Designing a minibinder against receptor-transporting protein 2

The target is receptor-transporting protein 2 from Passeriformes.

Target sequence: MVTATSTAPGGTMMSWQDIFKEKLAEMHVTEQWTLQEDDTLRVKALSPHWKEFVQRCALGRFQCSQCCHKWTSAKVLILFHMRQCPGWGIIRMRVFRQECRRCPNPQLEYPEFSLETVERILHNLMDVVGPGDCKEELR

Starting binder sequence: MLEELEKRYKKVYKKMSDKKEAEIFKYVFEKFKKILEGGSSSSVSLRFSIGGEDFYFEPDPFSSDKPEIAKEFLKDLINKVYDKLNQ

The predicted pose of the binder on its target:
Amino acid sequence: MVTATSTAPGGTMMSWQDIFKEKLAEMHVTEQWTLQEDDTLRVKALSPHWKEFVQRCALGRFQCSQCCHKWTSAKVLILFHMRQCPGWGIIRMRVFRQECRRCPNPQLEYPEFSLETVERILHNLMDVVGPGDCKEELR
Amino acid sequence: MLEELEKRYKKVYKKMSDKKEAEIFKYVFEKFKKILEGGSSSSVSLRFSIGGEDFYFEPDPFSSDKPEIAKEFLKDLINKVYDKLNQ
Repeated sequence: MVTATSTAPGGTMMSWQDIFKEKLAEMHVTEQWTLQEDDTLRVKALSPHWKEFVQRCALGRFQCSQCCHKWTSAKVLILFHMRQCPGWGIIRMRVFRQECRRCPNPQLEYPEFSLETVERILHNLMDVVGPGDCKEELR
Repeated sequence: MLEELEKRYKKVYKKMSDKKEAEIFKYVFEKFKKILEGGSSSSVSLRFSIGGEDFYFEPDPFSSDKPEIAKEFLKDLINKVYDKLNQ
């Protein structure tokens, strides 16, 4: 089961996978794509035949689990590694957390994204992948 | 789209009673308006507080998404201040 989280307007949780599936249908993508959250991803640590897409300035909303302080940041980092083959593809995603700057003992908090933000990011991601692009650039 | 954001900004700004927060709100809006109008390519890094919430914006020099991110940020800010005033 996909465990990626995002927040749609109105308080109903839509997963990244739900939004991704709708985006693929909208773009008429016929390949079988999966999207999985993978907290082990590291920037520039790419396996052979994989591509990297880095969203550096995503708009995310946070609330500290300890002191309930809220902050909004337009510098949330999201890392995607993608592998596309004929008829199928895999995307691994890591959403980077942030710590509360007001809490004396901060924990890393997971951001909430609007539907609009997630849709824009996934659209840009699929533009990078491109149809039938299995040509791997030398690294 | 900027026109709709500016219209809503003006309505919210007019209702703000906290003068310090209103000055911050105006400053932020004018900075992002310039970004959205394509007149400034300067890096803008902002850290501020309105309504007890902290806001962070930093430019990404490697991204063509800057106008869209600025629009999302500004929309989110305007909506939050609007909601607070209509408690």

All structures and binding effects described here are computed, and none has been measured.

Trial 1. The binder mutations E53→K/E68→Y score far below the starting design in the prediction. Originally, E53 lies against target K70 and W71 and hydrogen-bonds to T72, while E68 rests on target R120. The variant cannot be placed reliably. Lysine beside K70 may be repelled, but either mutation could be responsible, and the starting design stands.

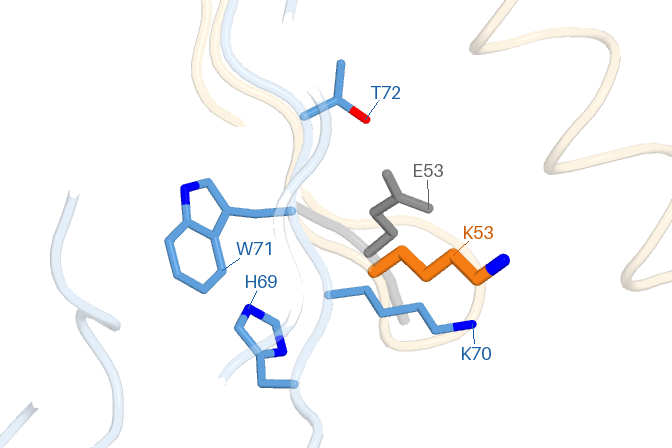
E53→K with target H69, K70, W71 and T72; close-ups show the old side chain in gray, the new one in orange and target residues in blue. These views use one predicted model apiece and draw its polar contacts as dashes; the text goes by what most predictions agree on, which may be fewer bonds.

Trial 2. G52→D comes out ahead in the prediction and becomes the best design so far. The loop glycine only grazes target H69 and K70. Aspartate adds a salt bridge to target R102 and a backbone hydrogen bond to H69, so the gain plausibly comes from placing negative charge beside a basic patch.

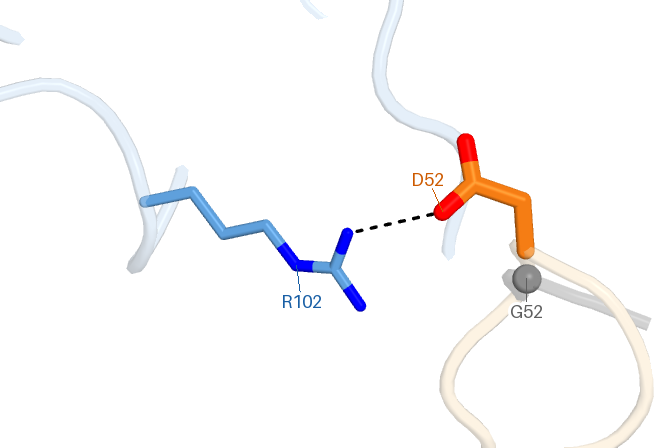
G52→D with target R102.

Trial 3. With S49→T/V81→I, the modelled interaction gets stronger, and both are kept. Neither original residue has a steady target contact. T49, in the first strand, now brushes target R102, I81 still makes no lasting contact, and binder F73 settles against target A74. These small changes do not clearly explain the improvement.

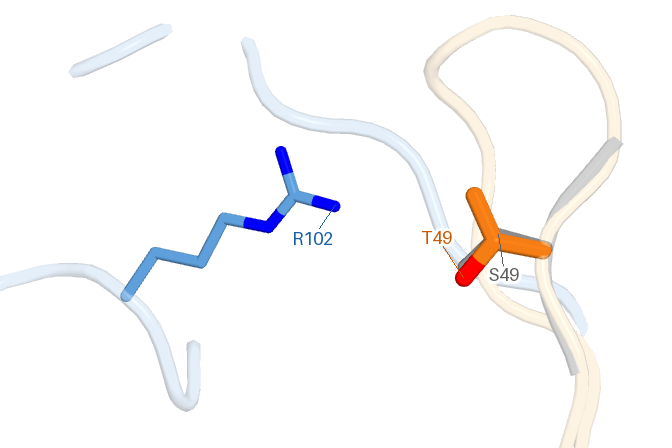
S49→T with target R102.

Trial 4. D54→A/E58→Y underperforms the best design so far in silico and is dropped. In the binder's second strand, alanine keeps the backbone hydrogen bonds to target K70 and T72 but loses aspartate's contacts with H69 and its salt bridge to R102. Y58 still lies against target K75 but cannot pair with its charge. Either lost salt bridge could contribute.

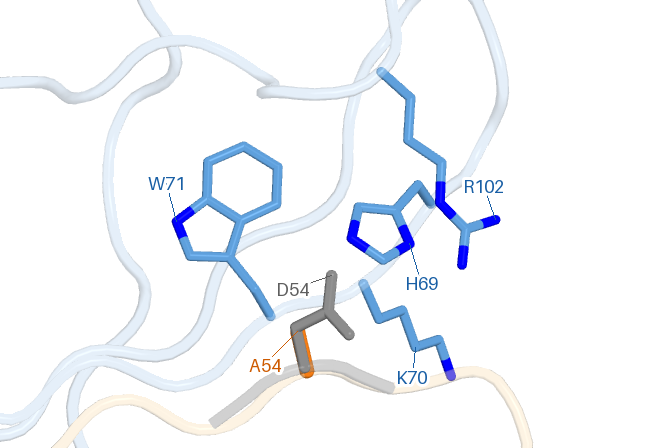
D54→A with target H69, K70, W71 and R102.

Trial 5. R47→E/E68→S outperforms the best design so far in silico and replaces it. R47, in the first strand, holds a positive charge near target R101, and glutamate turns that pairing into a salt bridge. S68 barely reaches target R120, on which E68 rested. The charge reversal is the more obvious explanation, although it is not tested alone.

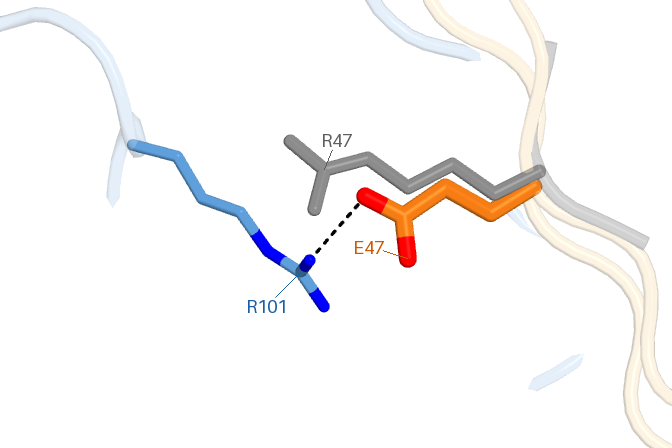
R47→E with target R101.

Trial 6. P67→I/I69→V leaves the modelled interaction about the same and is not adopted. Position 67, in the third helix, has no steady target contact with either residue. The shorter V69 loosens the packing on target C57, while binder D65 gains a hydrogen bond to target Q55, so the effects may offset each other.

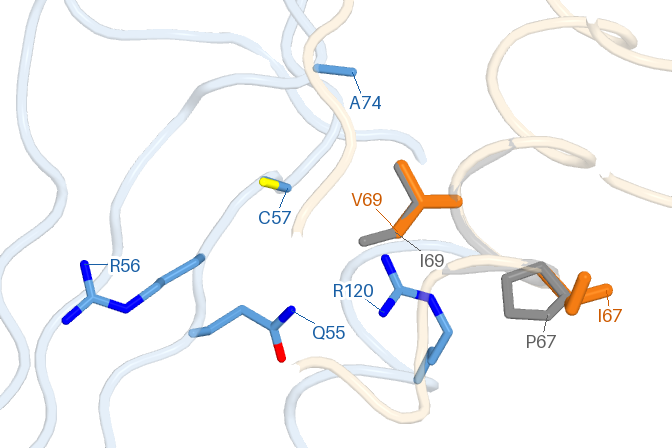
P67→I/I69→V with target Q55, R56, C57, A74 and R120.

Trial 7. E53→H/P67→I comes out level in the prediction, so neither is kept. Histidine preserves the contacts with target K70, W71 and T72 and adds a hydrogen bond to the T72 backbone. I67 again makes no steady contact. Elsewhere, some contacts appear and others vanish, including the salt bridge from binder K75 to target E116.

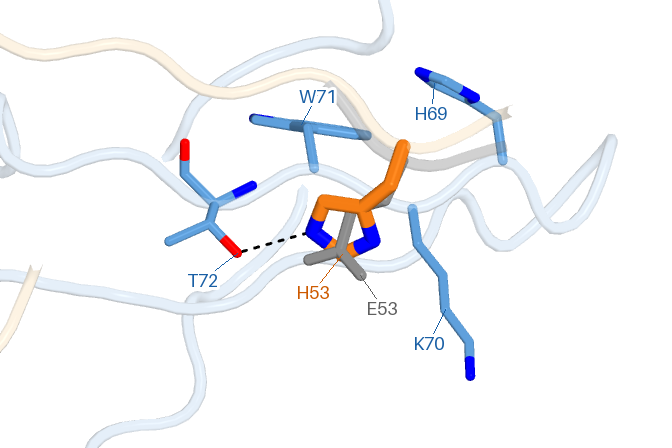
E53→H with target H69, K70, W71 and T72.

Trial 8. D60→I/D65→Y falls far behind in the prediction and is discarded. D60 sits in a loop just touching target R56 and C57, whereas D65 forms a salt bridge with target R120 and a hydrogen bond with N124. No dependable binding arrangement emerges for the variant. Removing two acids near arginines is a plausible cause.

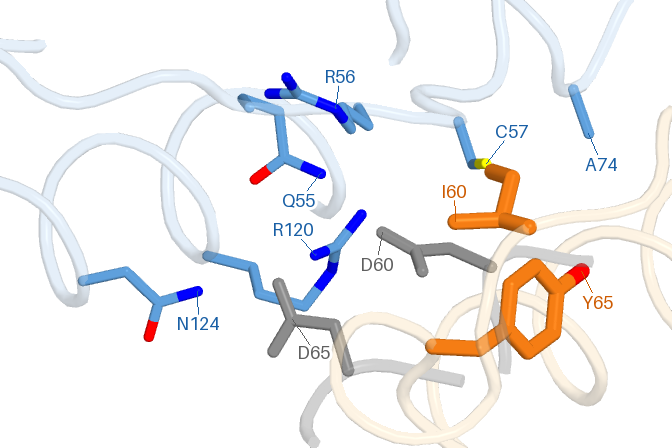
D60→I/D65→Y, laid onto the earlier design's pose, with target Q55, R56, C57, A74, R120 and N124.

Trial 9. E72→D makes the modelled interaction much weaker and is rejected. From the third helix, glutamate lies against target E116 and T117, hydrogen-bonds to T117 and forms a salt bridge with R120. Aspartate keeps only the salt bridge and the unfavorable proximity to E116, and binder D65 loses its own bridge to R120. Since the charge is unchanged, reach appears to matter.

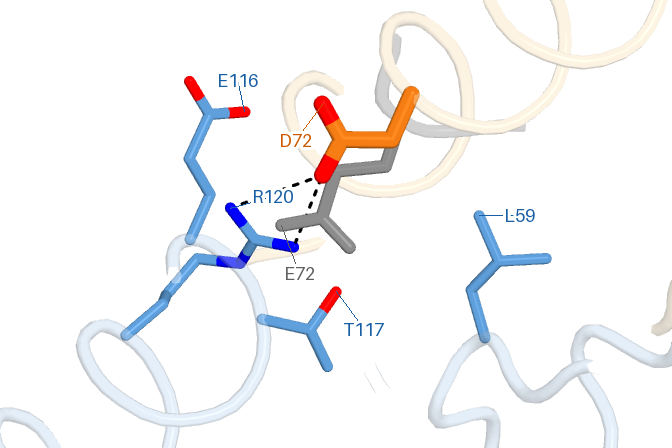
E72→D with target L59, E116, T117 and R120.

Trial 10. D52→E/E53→A scores far below the best design so far in silico and is set aside. E52 retains the backbone hydrogen bond to target H69. Alanine, however, gives up the packing on target K70 and W71 and the hydrogen bond to T72. That truncation looks the likelier cause, though the pair cannot be separated.

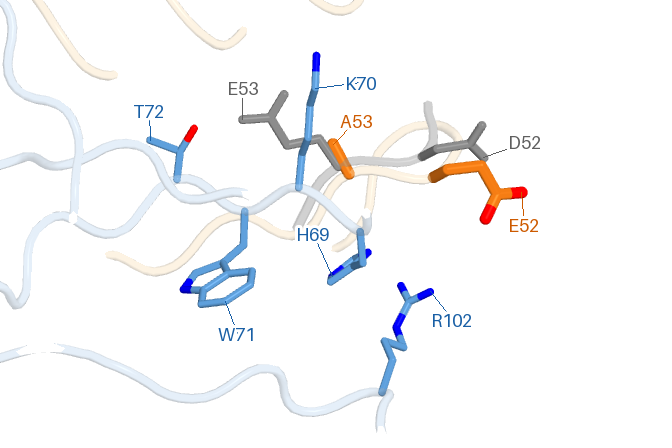
D52→E/E53→A with target H69, K70, W71, T72 and R102.

Trial 11. S63→N comes out behind in the prediction and is not retained. The loop serine has no steady target contact, and asparagine adds a hydrogen bond to the backbone of target R56. The contacts do not account for the decline, which shows that an extra hydrogen bond need not improve a design.

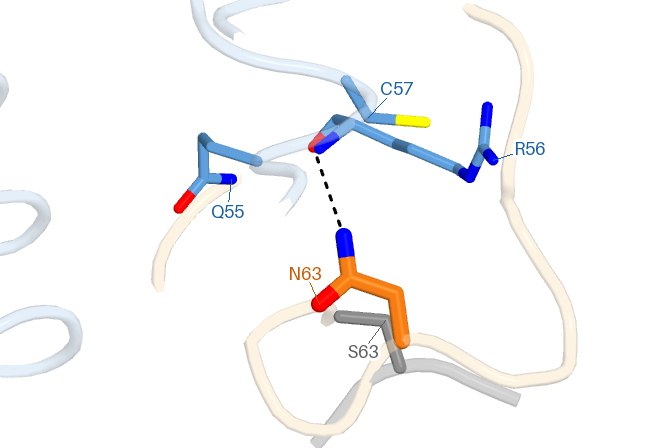
S63→N with target Q55, R56 and C57.

Trial 12. D54→L/K75→N underperforms by a wide margin in silico and is dropped. Leucine loses the links to target H69 and R102 and the backbone pairing with K70, keeping only that with T72. On the third helix, replacing binder K75 removes its salt bridge to target E116. Two separate parts of the interface thus lose a charge pair.

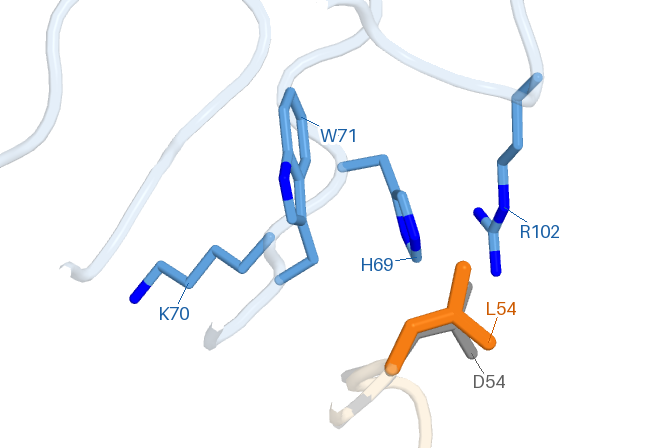
D54→L with target H69, K70, W71 and R102.

Trial 13. Under Y56→F/D65→I, the modelled interaction gets much weaker, and neither is kept. Phenylalanine reproduces tyrosine's packing on target W71, S73 and R101 and its backbone bonds to T72 and A74. Isoleucine loses aspartate's bonds to target R120 and N124. This points toward position 65, without excluding a role for the tyrosine hydroxyl.

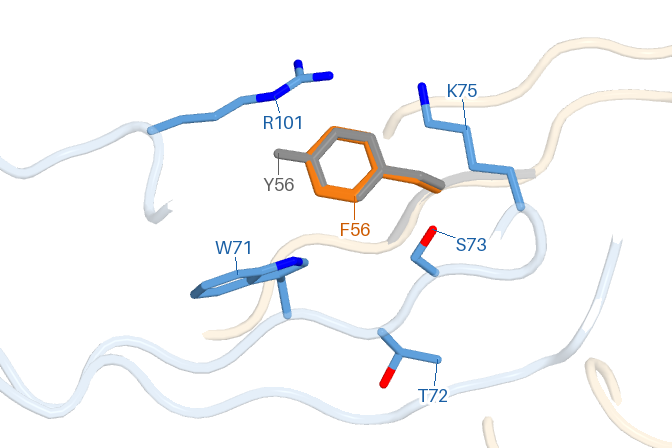
Y56→F with target W71, T72, S73, K75 and R101.

Trial 14. I69→E/K80→D comes out far behind in the prediction and is rejected. D80 replaces a like-charge pairing with target R61 by a salt bridge, but lacks lysine's hydrogen bond to T72. E69 abandons the packing on target C57, and binder residues 52 to 54 also lose contacts. A charge may be poorly suited to the site that isoleucine fills.

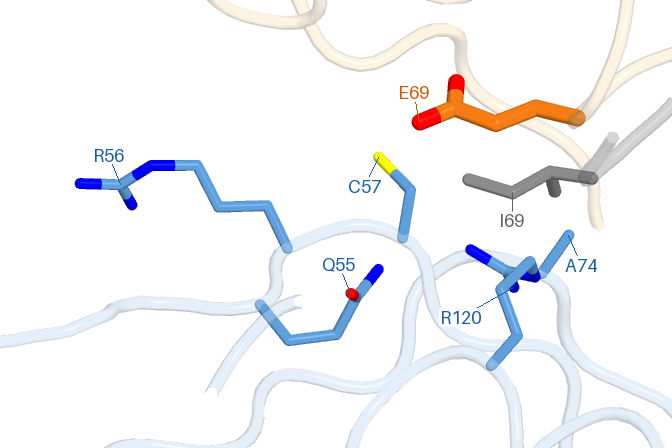
I69→E with target Q55, R56, C57, A74 and R120.

Trial 15. D54→G/E72→K scores far below the best design so far in silico and is discarded. The model finds no convincing placement for this variant. Glycine removes the side chain that engages target H69 and R102 and may loosen the strand, while lysine puts a positive charge where glutamate paired with target R120.

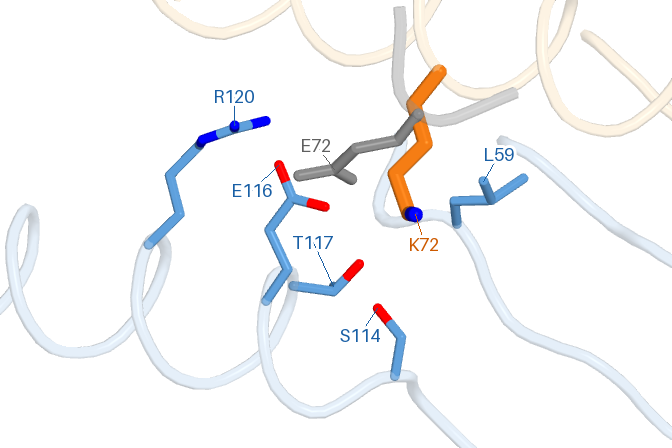
E72→K with target L59, S114, E116, T117 and R120.

Trial 16. E53→H/K80→T comes out ahead in the prediction and becomes the best design so far. H53 again adds a hydrogen bond to the backbone of target T72. Threonine hydrogen-bonds to target R61, where lysine brought a like charge, and binder D76 takes over lysine's bond to T72. Because H53 brought no net gain in trial 7, relief of repulsion may be important, but T80 is not tested alone.

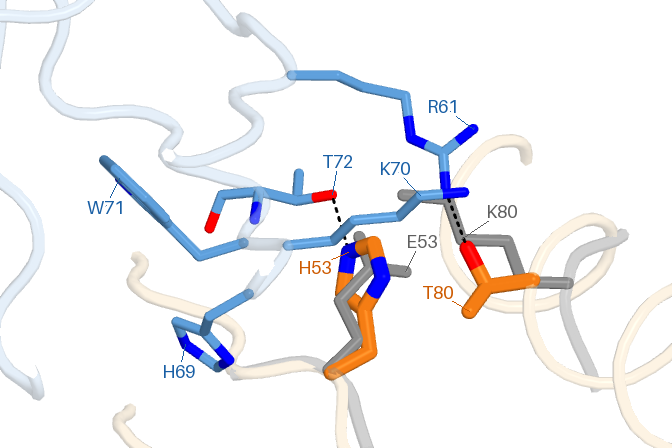
E53→H/K80→T with target R61, H69, K70, W71 and T72.

Trial 17. K71→E/E72→L weakens the modelled interaction and is not adopted. Binder K71 only grazes target E116, and glutamate there makes no steady contact. L72 rests against E116 but can form neither the hydrogen bond to target T117 nor the salt bridge to R120. Nonpolar contact seems an incomplete substitute for these bonds.

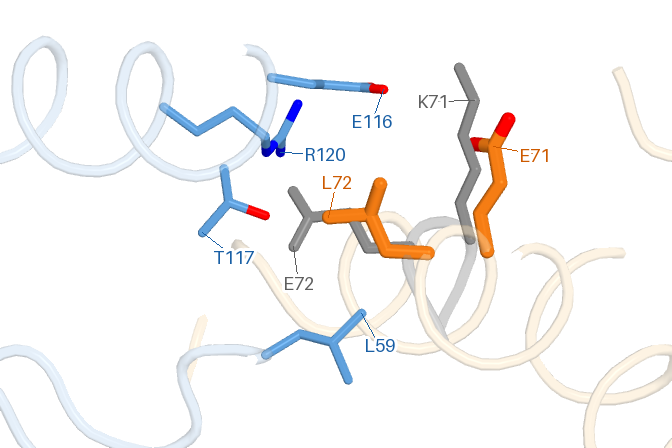
K71→E/E72→L with target L59, E116, T117 and R120.

Trial 18. D54→E/F55→A greatly underperforms in silico and is dropped. E54 keeps every contact of the aspartate, whereas A55 barely reaches target T72, on which phenylalanine lay. Binder D52 also loses its bridge to target R102, and H53 loosens its hold on K70 and T72. Either the missing ring or the longer acid could be unsettling the strand.

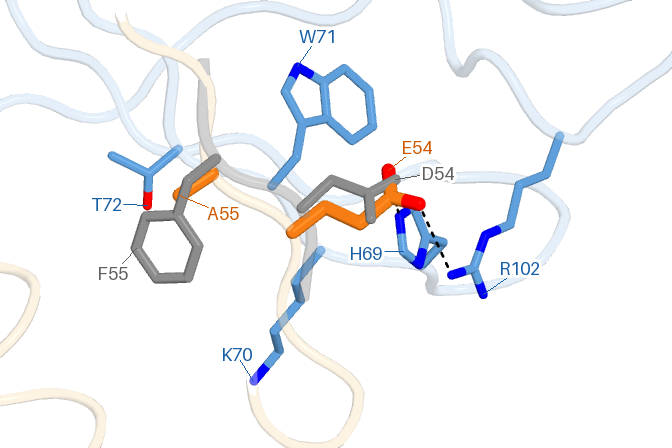
D54→E/F55→A with target H69, K70, W71, T72 and R102.

Trial 19. D54→L/E72→Q ends far behind in the prediction and is rejected. L54 keeps the backbone pairing and touches target W71, but loses H69 and R102. Q72 keeps the hydrogen bond to target T117 without the salt bridge to R120. As binder D52 also releases R102, the lost charge pairs are a likely explanation.

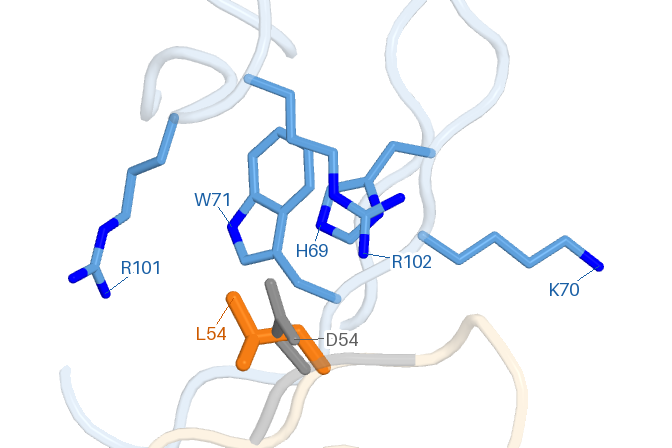
D54→L with target H69, K70, W71, R101 and R102.

The best design overall is that of trial 16, which carries R47→E/S49→T/G52→D/E53→H/E68→S/K80→T/V81→I. It scores far above the starting design in silico, and its interface is predicted with confidence.

Final binder sequence: MLEELEKRYKKVYKKMSDKKEAEIFKYVFEKFKKILEGGSSSSVSLEFTIGDHDFYFEPDPFSSDKPSIAKEFLKDLINTIYDKLNQ

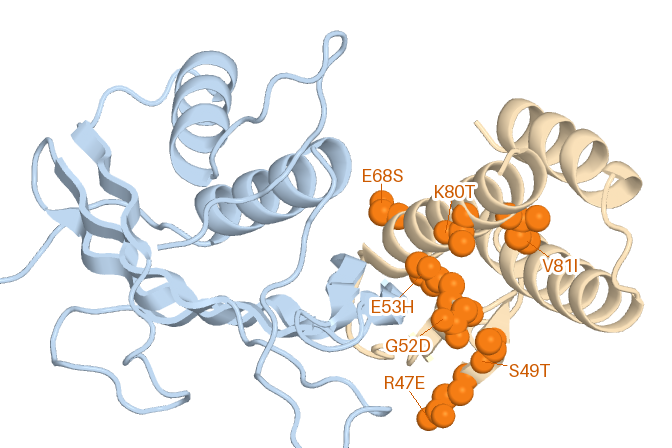
The whole final complex, with the target in pale blue, the binder in pale orange and the side chains that differ from the start as orange spheres.

For this target, the predictions favor a binder strand that pairs, through the backbones of D54 and Y56, with target K70, T72 and A74. Acids belong around it: binder E47 faces target R101, D52 and D54 face R102, and E58 faces target K75. Binder position 53 suits histidine or glutamate, which both pack and hydrogen-bond, and aromatic residues at 55 to 57 cover the target strand.

Along the third helix, the predictions favor binder D65 and E72 around target R120, with glutamate's length needed to engage T117 as well. Nonpolar I69 and F73 cover target C57 and L59, binder K75 pairs with target E116, and D76 and a neutral, polar T80 meet target R61. The changes to avoid are positive charges beside the target's arginines, shortening E72, trimming positions 53 or 55 to alanine, placing a charge at 69 and replacing D54 or D65. Apart from the shortening of E72, these cautions rest on paired mutations, so their individual effects remain inferences.